# Where an antibody meets an EVE domain: changes in the heavy and light loops

Picture a patch of protein surface where acidic side chains sit among aromatic rings, a proline and a few basic residues. What should an antibody place against it? The patch belongs to an EVE domain-containing protein from Cyanobacteriota, and the binder is an antibody Fv, a heavy and a light variable domain. Structures and binding effects here all come from computer models, not from experiments.

Target sequence: MAYWLLKSEPHVYSYADLERDRQTIWDGVNNNLALKYIRTMQPKDLALIYHTGDERRAIGIAEVISLPYVDPKLDDPKRAVVDVKAVRSLPQPVTLAQIKQDPDFEGFDLIRISRLSVVPVSEVHWQKILKLAEL

Starting binder, heavy and light chains: VH: EVQLVESGGGLVQPGGSLRLSCATSGYYSSSGVTHWVRQAPGKGLEWVASIENSGSKTNYNQRFKGRFTISLDKSKRTAYLQMNSLRAEDTAVYYCASVGIMNKTYWGQGTLVTVSS VL: DIQMTQSPSSLSASVGDRVTITCRASQSLDDIVLNFLHWYQQKPGKAPKVLISYASRLRSGVPSRFSGSGSGTDFTLTISSLQPEDFATYYCQHSLVYPYTFGQGTKVEIK

Predicted starting complex, target first:
């Protein structure tokens, strides 16, 4: 089981949208490193859904429910996608500011690689984020 | 909110040409695909062409071989369908449709093309 | 080209009825993890609206009385309890390979 953080602009697709849909294809990723990470995902992996833009916070948890596959609307074998489902919202959202000011997150790619939309989360960082979310 | 607006339809004589436009307002994804679909009066739906919103790939229904060309102006978020050598059987409502990210699909309200002498 | 055949071509039904529409493709629409079959609703004078993608994935905002099932060459759209707003023409469509093709449509009318 691996842990991830998936970025989305809330006006494009919010965690509330995922809750309404129950599950969705997670597509639109076009960065080579992010695509490499998607190709390593497995069913039962967990992900934080992170709202970008003005919010800049983790808001809820999703579960990967498929093996990686190629985006069915595109003719490009590099465009890996997975399906995800909503698990639960976080009791307290966890902001980028909270993460940045905590030295335990030094080296976390959310901080280090700000343009990366698919971020691996170590088990240690995952548990710390859950604690900040009051889980 | 995403909206697609077609324009450029009208009355044209056989052998004539028209260029249809499909302008997108709101969110626009380069990872999406734009399609043209037509419907003759009282008939079913017929797929015409597609273009990836990145502009890199086009596909055509071979029934319209060489007469119709799809293109995209990314800066204007507008797809085009250039229709040449029009025939009476090309009379139809022409819809644009966008298949975006997260299984989101949008359709315009269509533009009527009438080919008649 | 893949031929898409819908059945029936039309039907009459009452509010509250269970309605079933079938779609048969001339070849399998399955590829790896997906069934490349979609269902549309169209009302007179309006653009088509996607109800179901990839055989069974209900589109956001579509009522839960709509469901899709099937695989391979045989697919079904079901409306569990027909409502007045459901009287429309329904199309299946495949997106497995170009050209994409639609079924001929099924008109659902009030009895």
């Amino acid at each position: 089981m691996a842990y991830w953080l998936l970025k989305s602009e809330p006006h494009v697709y919010s965690y509330a949208d995922l809750e309404r849909d129950r599950q969705t294809i997670w597509d639109g990723v076009n960065n080579n490193l992010a695509l490499k990470y998607i190709r390593t995902m497995q069913p039962k992996d967990l992900a934080l859904i992170y709202h970008t833009g003005d919010e800049r916070r983790a808001i809820g948890i999703a579960e990967v429910i498929s093996l990686p596959y190629v985006d069915p609307k595109l003719d490009d074998p590099k465009r890996a996608v997975v399906d995800v489902k909503a698990v639960r919202s976080l009791p307290q959202p966890v902001t980028l500011a909270q993460i940045k000011q905590d030295p335990d997150f030094e080296g976390f790619d959310l901080i280090r690689i700000s343009r990366l939309s698919v971020v691996p989360v170590s088990e240690v960082h995952w548990q710390k984020i859950l604690k900040l979310a009051e889980l | 909110e995403v909206q697609l607006v077609e324009s450029g339809g009208g009355l044209v004589q056989p052998g004539g040409s028209l260029r249809l436009s499909c302008a997108t307002s709101g969110y626009y994804s380069s990872s999406g695909v734009t399609h043209w679909v037509r419907q003759a009066p009282g008939k079913g739906l017929e797929w015409v062409a597609s273009i990836e919103n990145s502009g890199s790939k086009t596909n055509y229904n071979q029934r319209f071989k060489g007469r119709f060309t799809i293109s995209l102006d990314k800066s204007k978020r507008t797809a085009y369908l250039q229709m040449n050598s029009l025939r009476a059987e090309d009379t139809a409502v022409y819809y644009c449709a966008s298949v975006g990210i997260m299984n989101k699909t949008y359709w315009g309200q269509g533009t009527l093309v009438t080919v008649s002498s | 080209d893949i031929q898409m055949t819908q059945s029936p071509s039309s039907l009459s039904a009452s509010v509250g009825d269970r309605v079933t529409i079938t779609c048969r493709a001339s070849q399998s629409l399955d590829d790896i993890v997906l069934n490349f079959l979609h269902w549309y609703q169209q009302k007179p004078g309006k653009a088509p609206k996607v109800l179901i993608s990839y055989a069974s994935r209900l589109r956001s905002g579509v009522p839960s009385r709509f469901s899709g099932s099937g695989s391979g060459t045989d697919f079904t759209l079901t409306i569990s309890s027909l409502q007045p707003e459901d009287f429309a023409t329904y199309y299946c469509q495949h997106s497995l390979v170009y050209p994409y093709t639609f079924g001929q449509g099924t008109k659902v009318e009030i009895k």

Residues are numbered sequentially along each chain. The heavy chain covers target Val12, Tyr13, Trp26, Asp27 and the Lys73 to Asp75 stretch. The light chain covers Tyr69, Pro72, Asp83 and the Arg20 and Asp21 pair. This start is the first baseline; a change is kept only if its step is predicted to bind better.

## Heavy Gly32 to Glu, Val33 to Gln, Ile101 to Arg

What happens to binding if we go with heavy Gly32 to Glu, Val33 to Gln and Ile101 to Arg? It gets much weaker, by prediction, and the baseline stays. Before, Val33 in the first heavy loop rests on target Lys73, Ile101 in the third lies against Asp27, and Gly32 only grazes Lys73 and Leu74. Afterwards the model finds no reliable placement. Losing both greasy side chains may matter, but the changes came together.

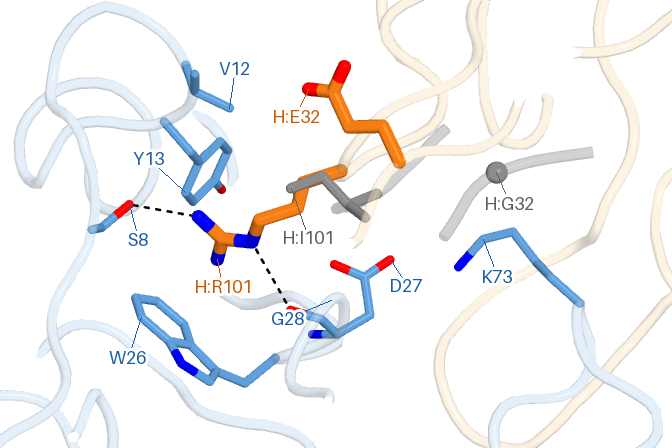
In this close-up the old side chains are gray, the new ones orange and the target blue: heavy Ile101 to Arg and Gly32 to Glu, near target Tyr13, Trp26, Asp27 and Lys73. Each close-up shows one of several predicted models, with close polar atoms joined by dashes; some don't hold up in repeat predictions, and the text doesn't count them.

## Heavy Ser31 to Lys, Gly32 to Val, light Leu34 to Arg

Does binding rise after heavy Ser31 to Lys, heavy Gly32 to Val and light Leu34 to Arg? No, it is predicted to fall far, so the baseline is unchanged. Ser31 had hydrogen-bonded to target Arg79, while light Leu34, in the first light loop, nestled against Tyr69 and Pro72. The new complex has no trustworthy pose. Lysine facing Arg79 sets like charges together, a plausible part of the trouble.

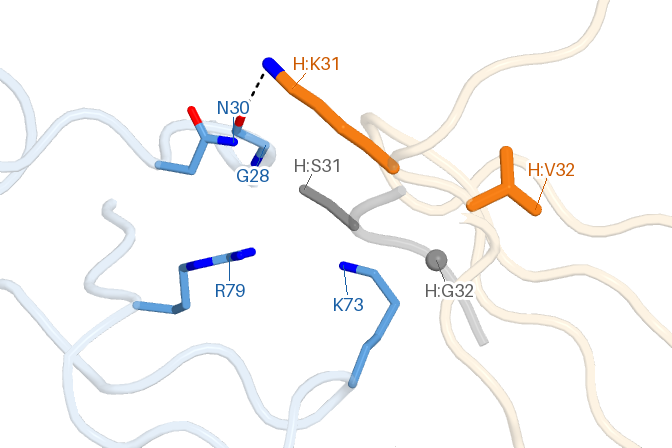
Close-up of heavy Ser31 to Lys and Gly32 to Val, with target Lys73 and Arg79 among the residues drawn.

## Heavy Lys104 to Arg, light Leu96 to Tyr

What would you expect if heavy Lys104 to Arg and light Leu96 to Tyr were applied and then tested against the target? Expect stronger binding, the models say; both changes join the baseline. Lys104, in the third heavy loop, simply packed against target Tyr13. Arg104 keeps that contact, adds a salt bridge with Asp17 and hydrogen-bonds to the backbone of Val12, despite lying near the like-charged Arg20. Light position 96 has no steady target contact before or after, so arginine probably helps, though nothing here isolates it.

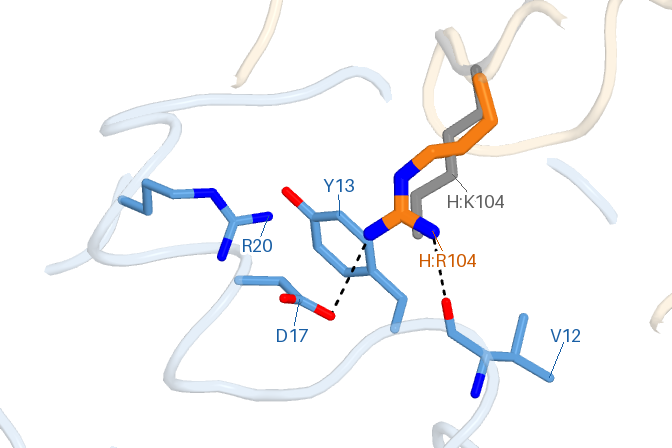
Close-up of heavy Lys104 to Arg, with target Val12, Tyr13, Asp17 and Arg20.

## Heavy Tyr27 to Ser, Glu52 to Gly, Asn59 to Thr

What happens if we go with heavy Tyr27 to Ser, Glu52 to Gly and Asn59 to Thr? Predicted binding becomes far weaker, and the baseline holds. Tyr27 had covered target Val12; Glu52, in the second heavy loop, had packed on Leu74 and hydrogen-bonded to the backbone of Asp75; Asn59 had only brushed Asp75. No dependable pose replaces these. Glycine has no side chain to do glutamate's work, which probably contributes.

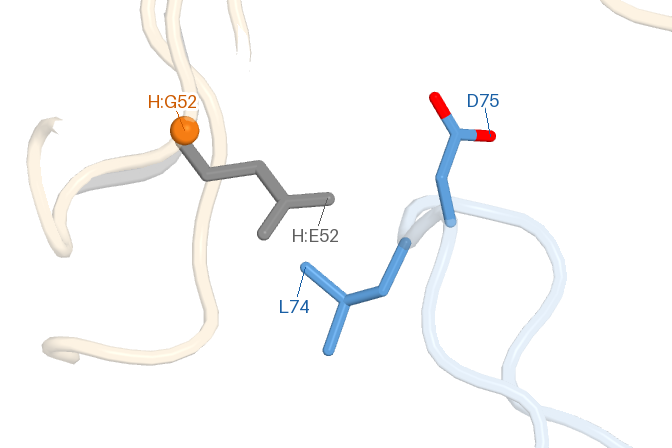
Close-up of heavy Glu52 to Gly, the variant laid onto the earlier design's pose, with target Leu74 and Asp75.

## Heavy Asn59 to Glu, Arg104 to Tyr, light Arg57 to Leu

Does binding rise after heavy Asn59 to Glu, heavy Arg104 to Tyr and light Arg57 to Leu? No, the prediction drops sharply and the baseline stays. Heavy Arg104 had bridged to target Asp17, and light Arg57, in the second light loop, to Asp83. The variant's placement is too uncertain to read. Two positive charges facing acids are gone, and Glu59 adds a negative one near Asp75, so the charge balance likely suffers.

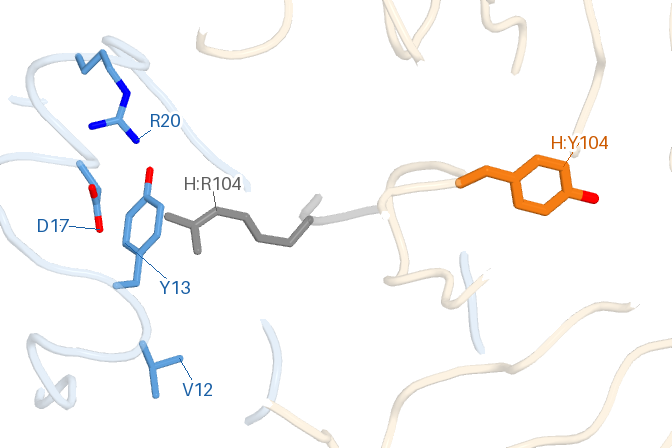
Close-up of heavy Arg104 to Tyr, the variant laid onto the earlier design's pose, with target Val12, Tyr13, Asp17 and Arg20.

## Heavy Glu52 to Gln, Val99 to Ile, Arg104 to Lys

What would you expect if heavy Glu52 to Gln, Val99 to Ile and Arg104 to Lys were applied? Expect much weaker binding, according to the models; nothing is carried forward. These are modest swaps. Glu52 had touched target Leu74 and the backbone of Asp75, Val99 had barely met Lys73, and Arg104 had held Asp17, Tyr13 and Val12. Without a confident new arrangement, the contacts don't explain so large a fall.

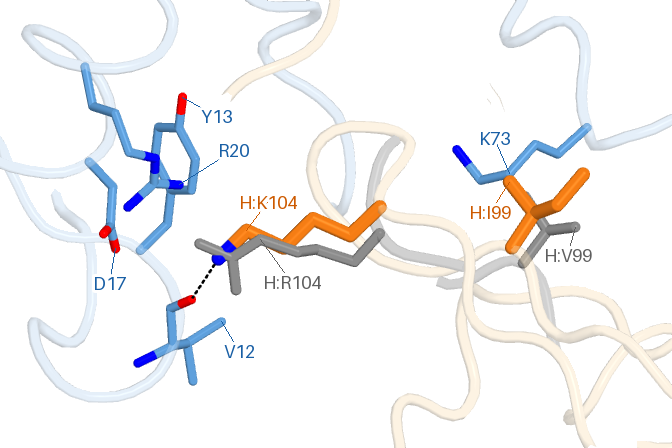
Close-up of heavy Arg104 to Lys and Val99 to Ile, with target Tyr13, Asp17, Arg20 and Lys73 among the residues drawn.

## Heavy Asn103 to Ser, Arg104 to Lys, light Asn35 to Thr

What happens if we go with heavy Asn103 to Ser, heavy Arg104 to Lys and light Asn35 to Thr? Binding again gets far weaker in the prediction, leaving the baseline alone. This time the pose is readable. Lys104 stays on target Tyr13 but trades the Asp17 salt bridge for one with Asp21 and loses the Val12 bond. Ser103, whose predecessor scarcely reached Ile25, gains a hydrogen bond from its own backbone to Asp27. Light position 35 makes no steady contact either way. The lost Arg104 contacts may count, but they hardly account for the size of the drop.

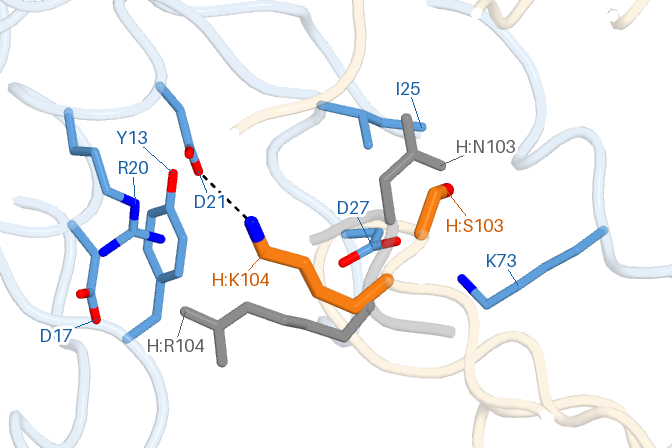
Close-up of heavy Arg104 to Lys and Asn103 to Ser, with target Tyr13, Asp17, Asp21 and Asp27 among the residues drawn.

## Heavy Gly100 to Lys, Arg104 to Asn, light Phe36 to Gln

Does binding rise after heavy Gly100 to Lys, heavy Arg104 to Asn and light Phe36 to Gln? No, a large fall is predicted, and the baseline remains. Gly100 had skimmed target Asp27 and Lys73, Arg104 had gripped Asp17, and light Phe36 had packed on Pro72. The model cannot settle the new complex. Neutral asparagine cannot form a salt bridge with Asp17, one likely reason among several possible.

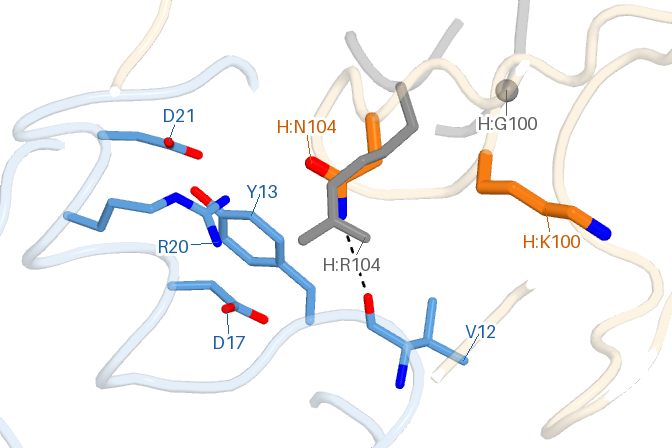
Close-up of heavy Arg104 to Asn and Gly100 to Lys, with target Tyr13, Asp17, Arg20 and Asp21 among the residues drawn.

## Heavy Lys57 to Asn, Gly100 to Tyr

What would you expect if heavy Lys57 to Asn and Gly100 to Tyr were applied? Expect far weaker binding, on the prediction; the baseline is kept. Lys57, in the second heavy loop, lay against target Asp75, while Gly100 made only glancing contact with Asp27 and Lys73. No firm pose emerges afterwards. Asparagine lacks lysine's positive charge beside an acid, which may explain part of the loss.

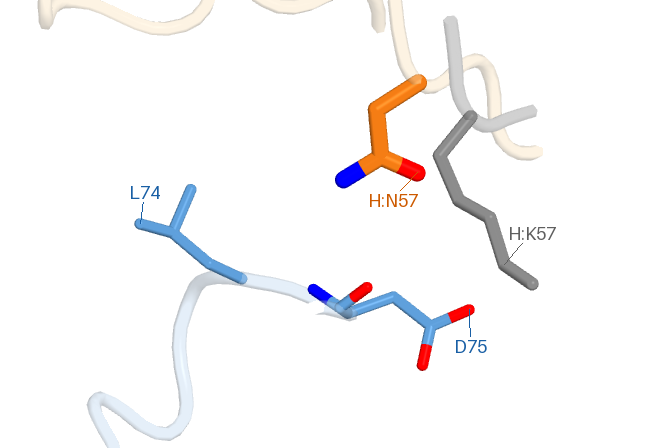
Close-up of heavy Lys57 to Asn, with target Leu74 and Asp75.

## Heavy Thr105 to His, light Phe36 to Tyr, Ser95 to Thr

What happens if we go with heavy Thr105 to His, light Phe36 to Tyr and light Ser95 to Thr? Predicted binding improves, and all three changes enter the baseline. Light Tyr36 still packs on target Pro72, as the phenylalanine did. Heavy 105 and light 95 have no steady contact before or after. Elsewhere, the unchanged light Tyr98 gains a hydrogen bond to Asp75. That may help, but which change brings it about is unclear.

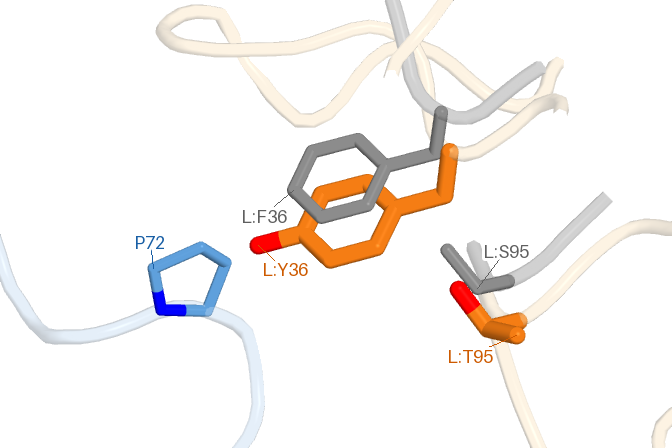
Close-up of light Phe36 to Tyr and Ser95 to Thr, with target Pro72.

## Heavy Ile101 to Arg, light Leu34 to Ile, Tyr54 to Val

Does binding rise after heavy Ile101 to Arg, light Leu34 to Ile and light Tyr54 to Val? No, it is predicted to fall a long way, and the baseline stands. Yet Arg101 forms a salt bridge with target Asp27, hydrogen-bonds to its backbone and packs on Gly28. Light Ile34 keeps Tyr69 but leaves Pro72; Val54 stays on Pro72. Meanwhile heavy Ser31 loses Arg79, and Glu52 gives up the backbone of Asp75 for a salt bridge with Arg79. The new charge pairing seemingly doesn't repay what is disturbed.

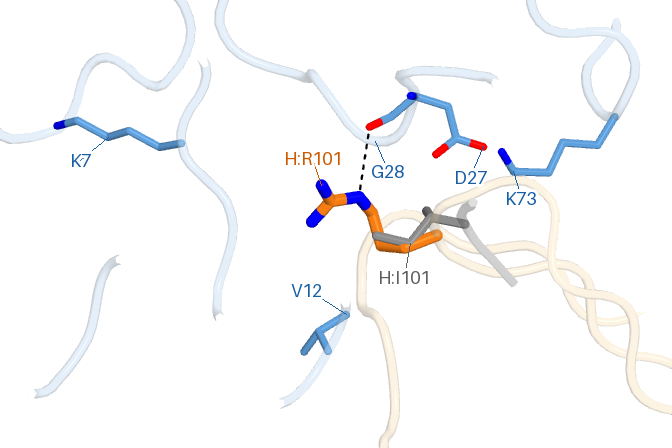
Close-up of heavy Ile101 to Arg, with target Val12, Asp27, Gly28 and Lys73 among the residues drawn.

## Heavy Asn59 to Lys, light Leu34 to Gln, Arg57 to His

What would you expect if heavy Asn59 to Lys, light Leu34 to Gln and light Arg57 to His were applied? Expect weaker binding, plainly so in the prediction; the baseline doesn't move. Heavy Lys59 replaces a hydrogen bond to target Asp75 with a salt bridge. Light Gln34 leaves Tyr69 and Pro72 for Asp83, while His57 leaves Asp83 for Gln23. Light Tyr54 also loses Pro72. The polar gains perhaps fail to offset the lost apolar packing.

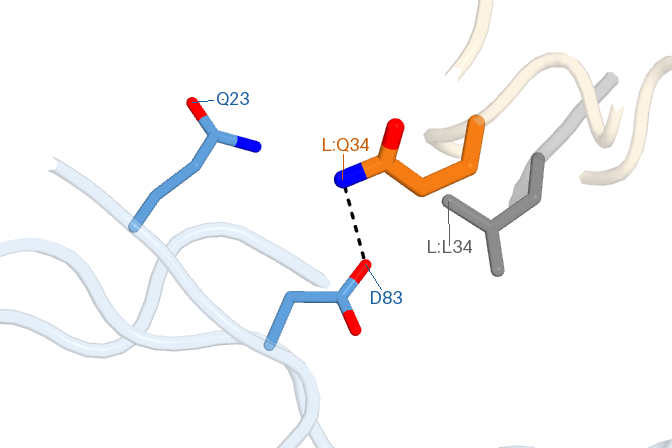
Close-up of light Leu34 to Gln, the old binder laid onto the new pose, with target Gln23 and Asp83.

## Heavy Met102 to Trp, light Val33 to Phe, Tyr98 to His

What happens if we go with heavy Met102 to Trp, light Val33 to Phe and light Tyr98 to His? Binding is predicted to be weaker, so the baseline stays. Trp102 keeps Met102's packing on target Tyr13 and Trp26 and its backbone hydrogen bond to Asp27, and spreads onto Ser8 and Val12. Light Phe33 still covers Tyr69. But light His98 loses the hydrogen bond to Asp75, which may be part of the cost.

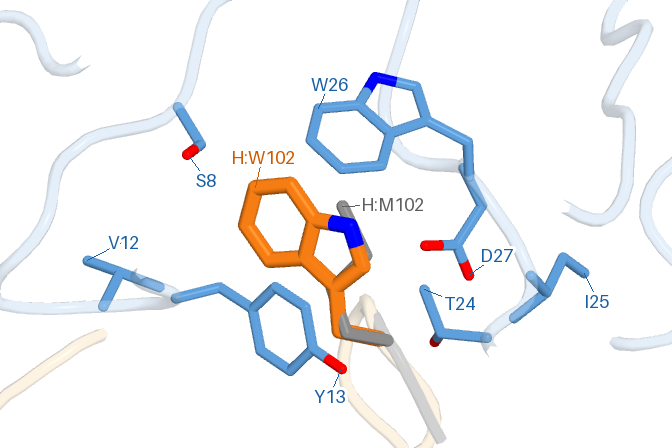
Close-up of heavy Met102 to Trp, with target Ser8, Val12, Tyr13, Trp26 and Asp27 among the residues drawn.

## Heavy Gly100 to Met, light Asp31 to Asn, Arg59 to Gln

Does binding rise after heavy Gly100 to Met, light Asp31 to Asn and light Arg59 to Gln? Yes, the models predict a rise, and all three changes join the baseline. Heavy Met100 only skims target Asp27 and Lys73, just as glycine did, and neither light position has a steady contact before or after. The contacts leave this gain unexplained.

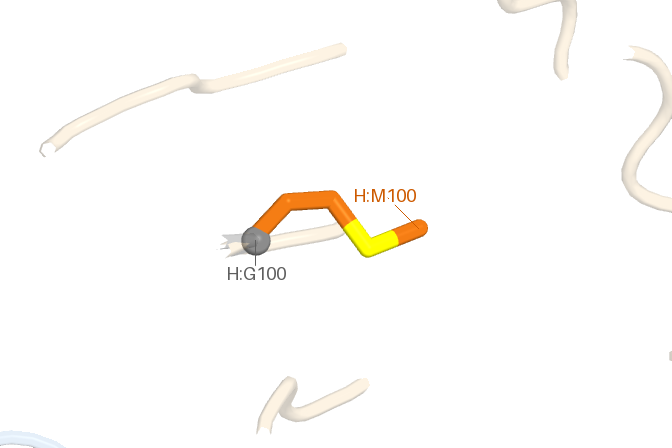
Close-up of heavy Gly100 to Met, with no target residue close enough to be drawn.

## Heavy Ser31 to Pro, Arg104 to Glu, light Tyr36 to Phe

What would you expect if heavy Ser31 to Pro, heavy Arg104 to Glu and light Tyr36 to Phe were applied? Expect much weaker binding, the prediction says, with the baseline untouched. Ser31 had hydrogen-bonded to target Arg79, Arg104 had packed on Tyr13, and light Tyr36 on Pro72. The new pose is not reliable. Proline has no hydroxyl to replace serine's, so the Arg79 bond is probably lost.

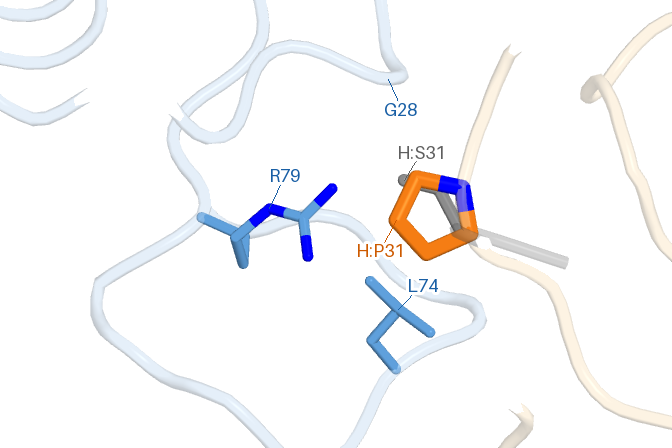
Close-up of heavy Ser31 to Pro, the variant laid onto the earlier design's pose, with target Gly28, Leu74 and Arg79.

## The design that stands at the end

The best design overall is the baseline set by the step with heavy Gly100 to Met. Its predicted binding is far better than the start's. It carries heavy Met100, Arg104 and His105, and light Asn31, Tyr36, Gln59, Thr95 and Tyr96.

Final binder, heavy and light chains: VH: EVQLVESGGGLVQPGGSLRLSCATSGYYSSSGVTHWVRQAPGKGLEWVASIENSGSKTNYNQRFKGRFTISLDKSKRTAYLQMNSLRAEDTAVYYCASVMIMNRHYWGQGTLVTVSS VL: DIQMTQSPSSLSASVGDRVTITCRASQSLDNIVLNYLHWYQQKPGKAPKVLISYASRLQSGVPSRFSGSGSGTDFTLTISSLQPEDFATYYCQHTYVYPYTFGQGTKVEIK

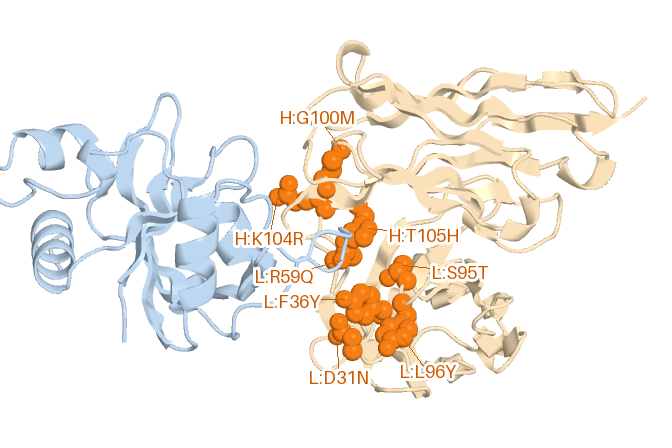
The whole final complex, target pale blue and binder pale orange, with side chains that differ from the start as orange spheres.

## What this target wants from a binder

What do the predictions favor? Around target Asp75, they favor keeping heavy Glu52, Lys57 and Asn59 with light Tyr98. Every step that altered one of them lost, though always alongside other changes.

Near Tyr13 and Asp17, they favor arginine at heavy 104: lysine, tyrosine, asparagine and glutamate all appear in losing steps, never alone. Neighboring Met102 suits Tyr13 and Trp26, and a larger ring there brought no predicted gain in its one mixed test. Heavy Ile101 looks better left apolar against Asp27, since arginine sits in two losing steps, even with a salt bridge formed.

Against Tyr69 and Pro72, the light chain seems to need leucine at 34 and an aromatic ring at 36, with Arg57 facing Asp83. Heavy Ser31, small and polar, suits Arg79. What to avoid, then? Stripping positive charge from beside the acids, putting polar groups where Pro72 wants packing, and trusting a new salt bridge to pay for everything it displaces. And stay humble: some predicted gains came from positions that hardly meet the target at all.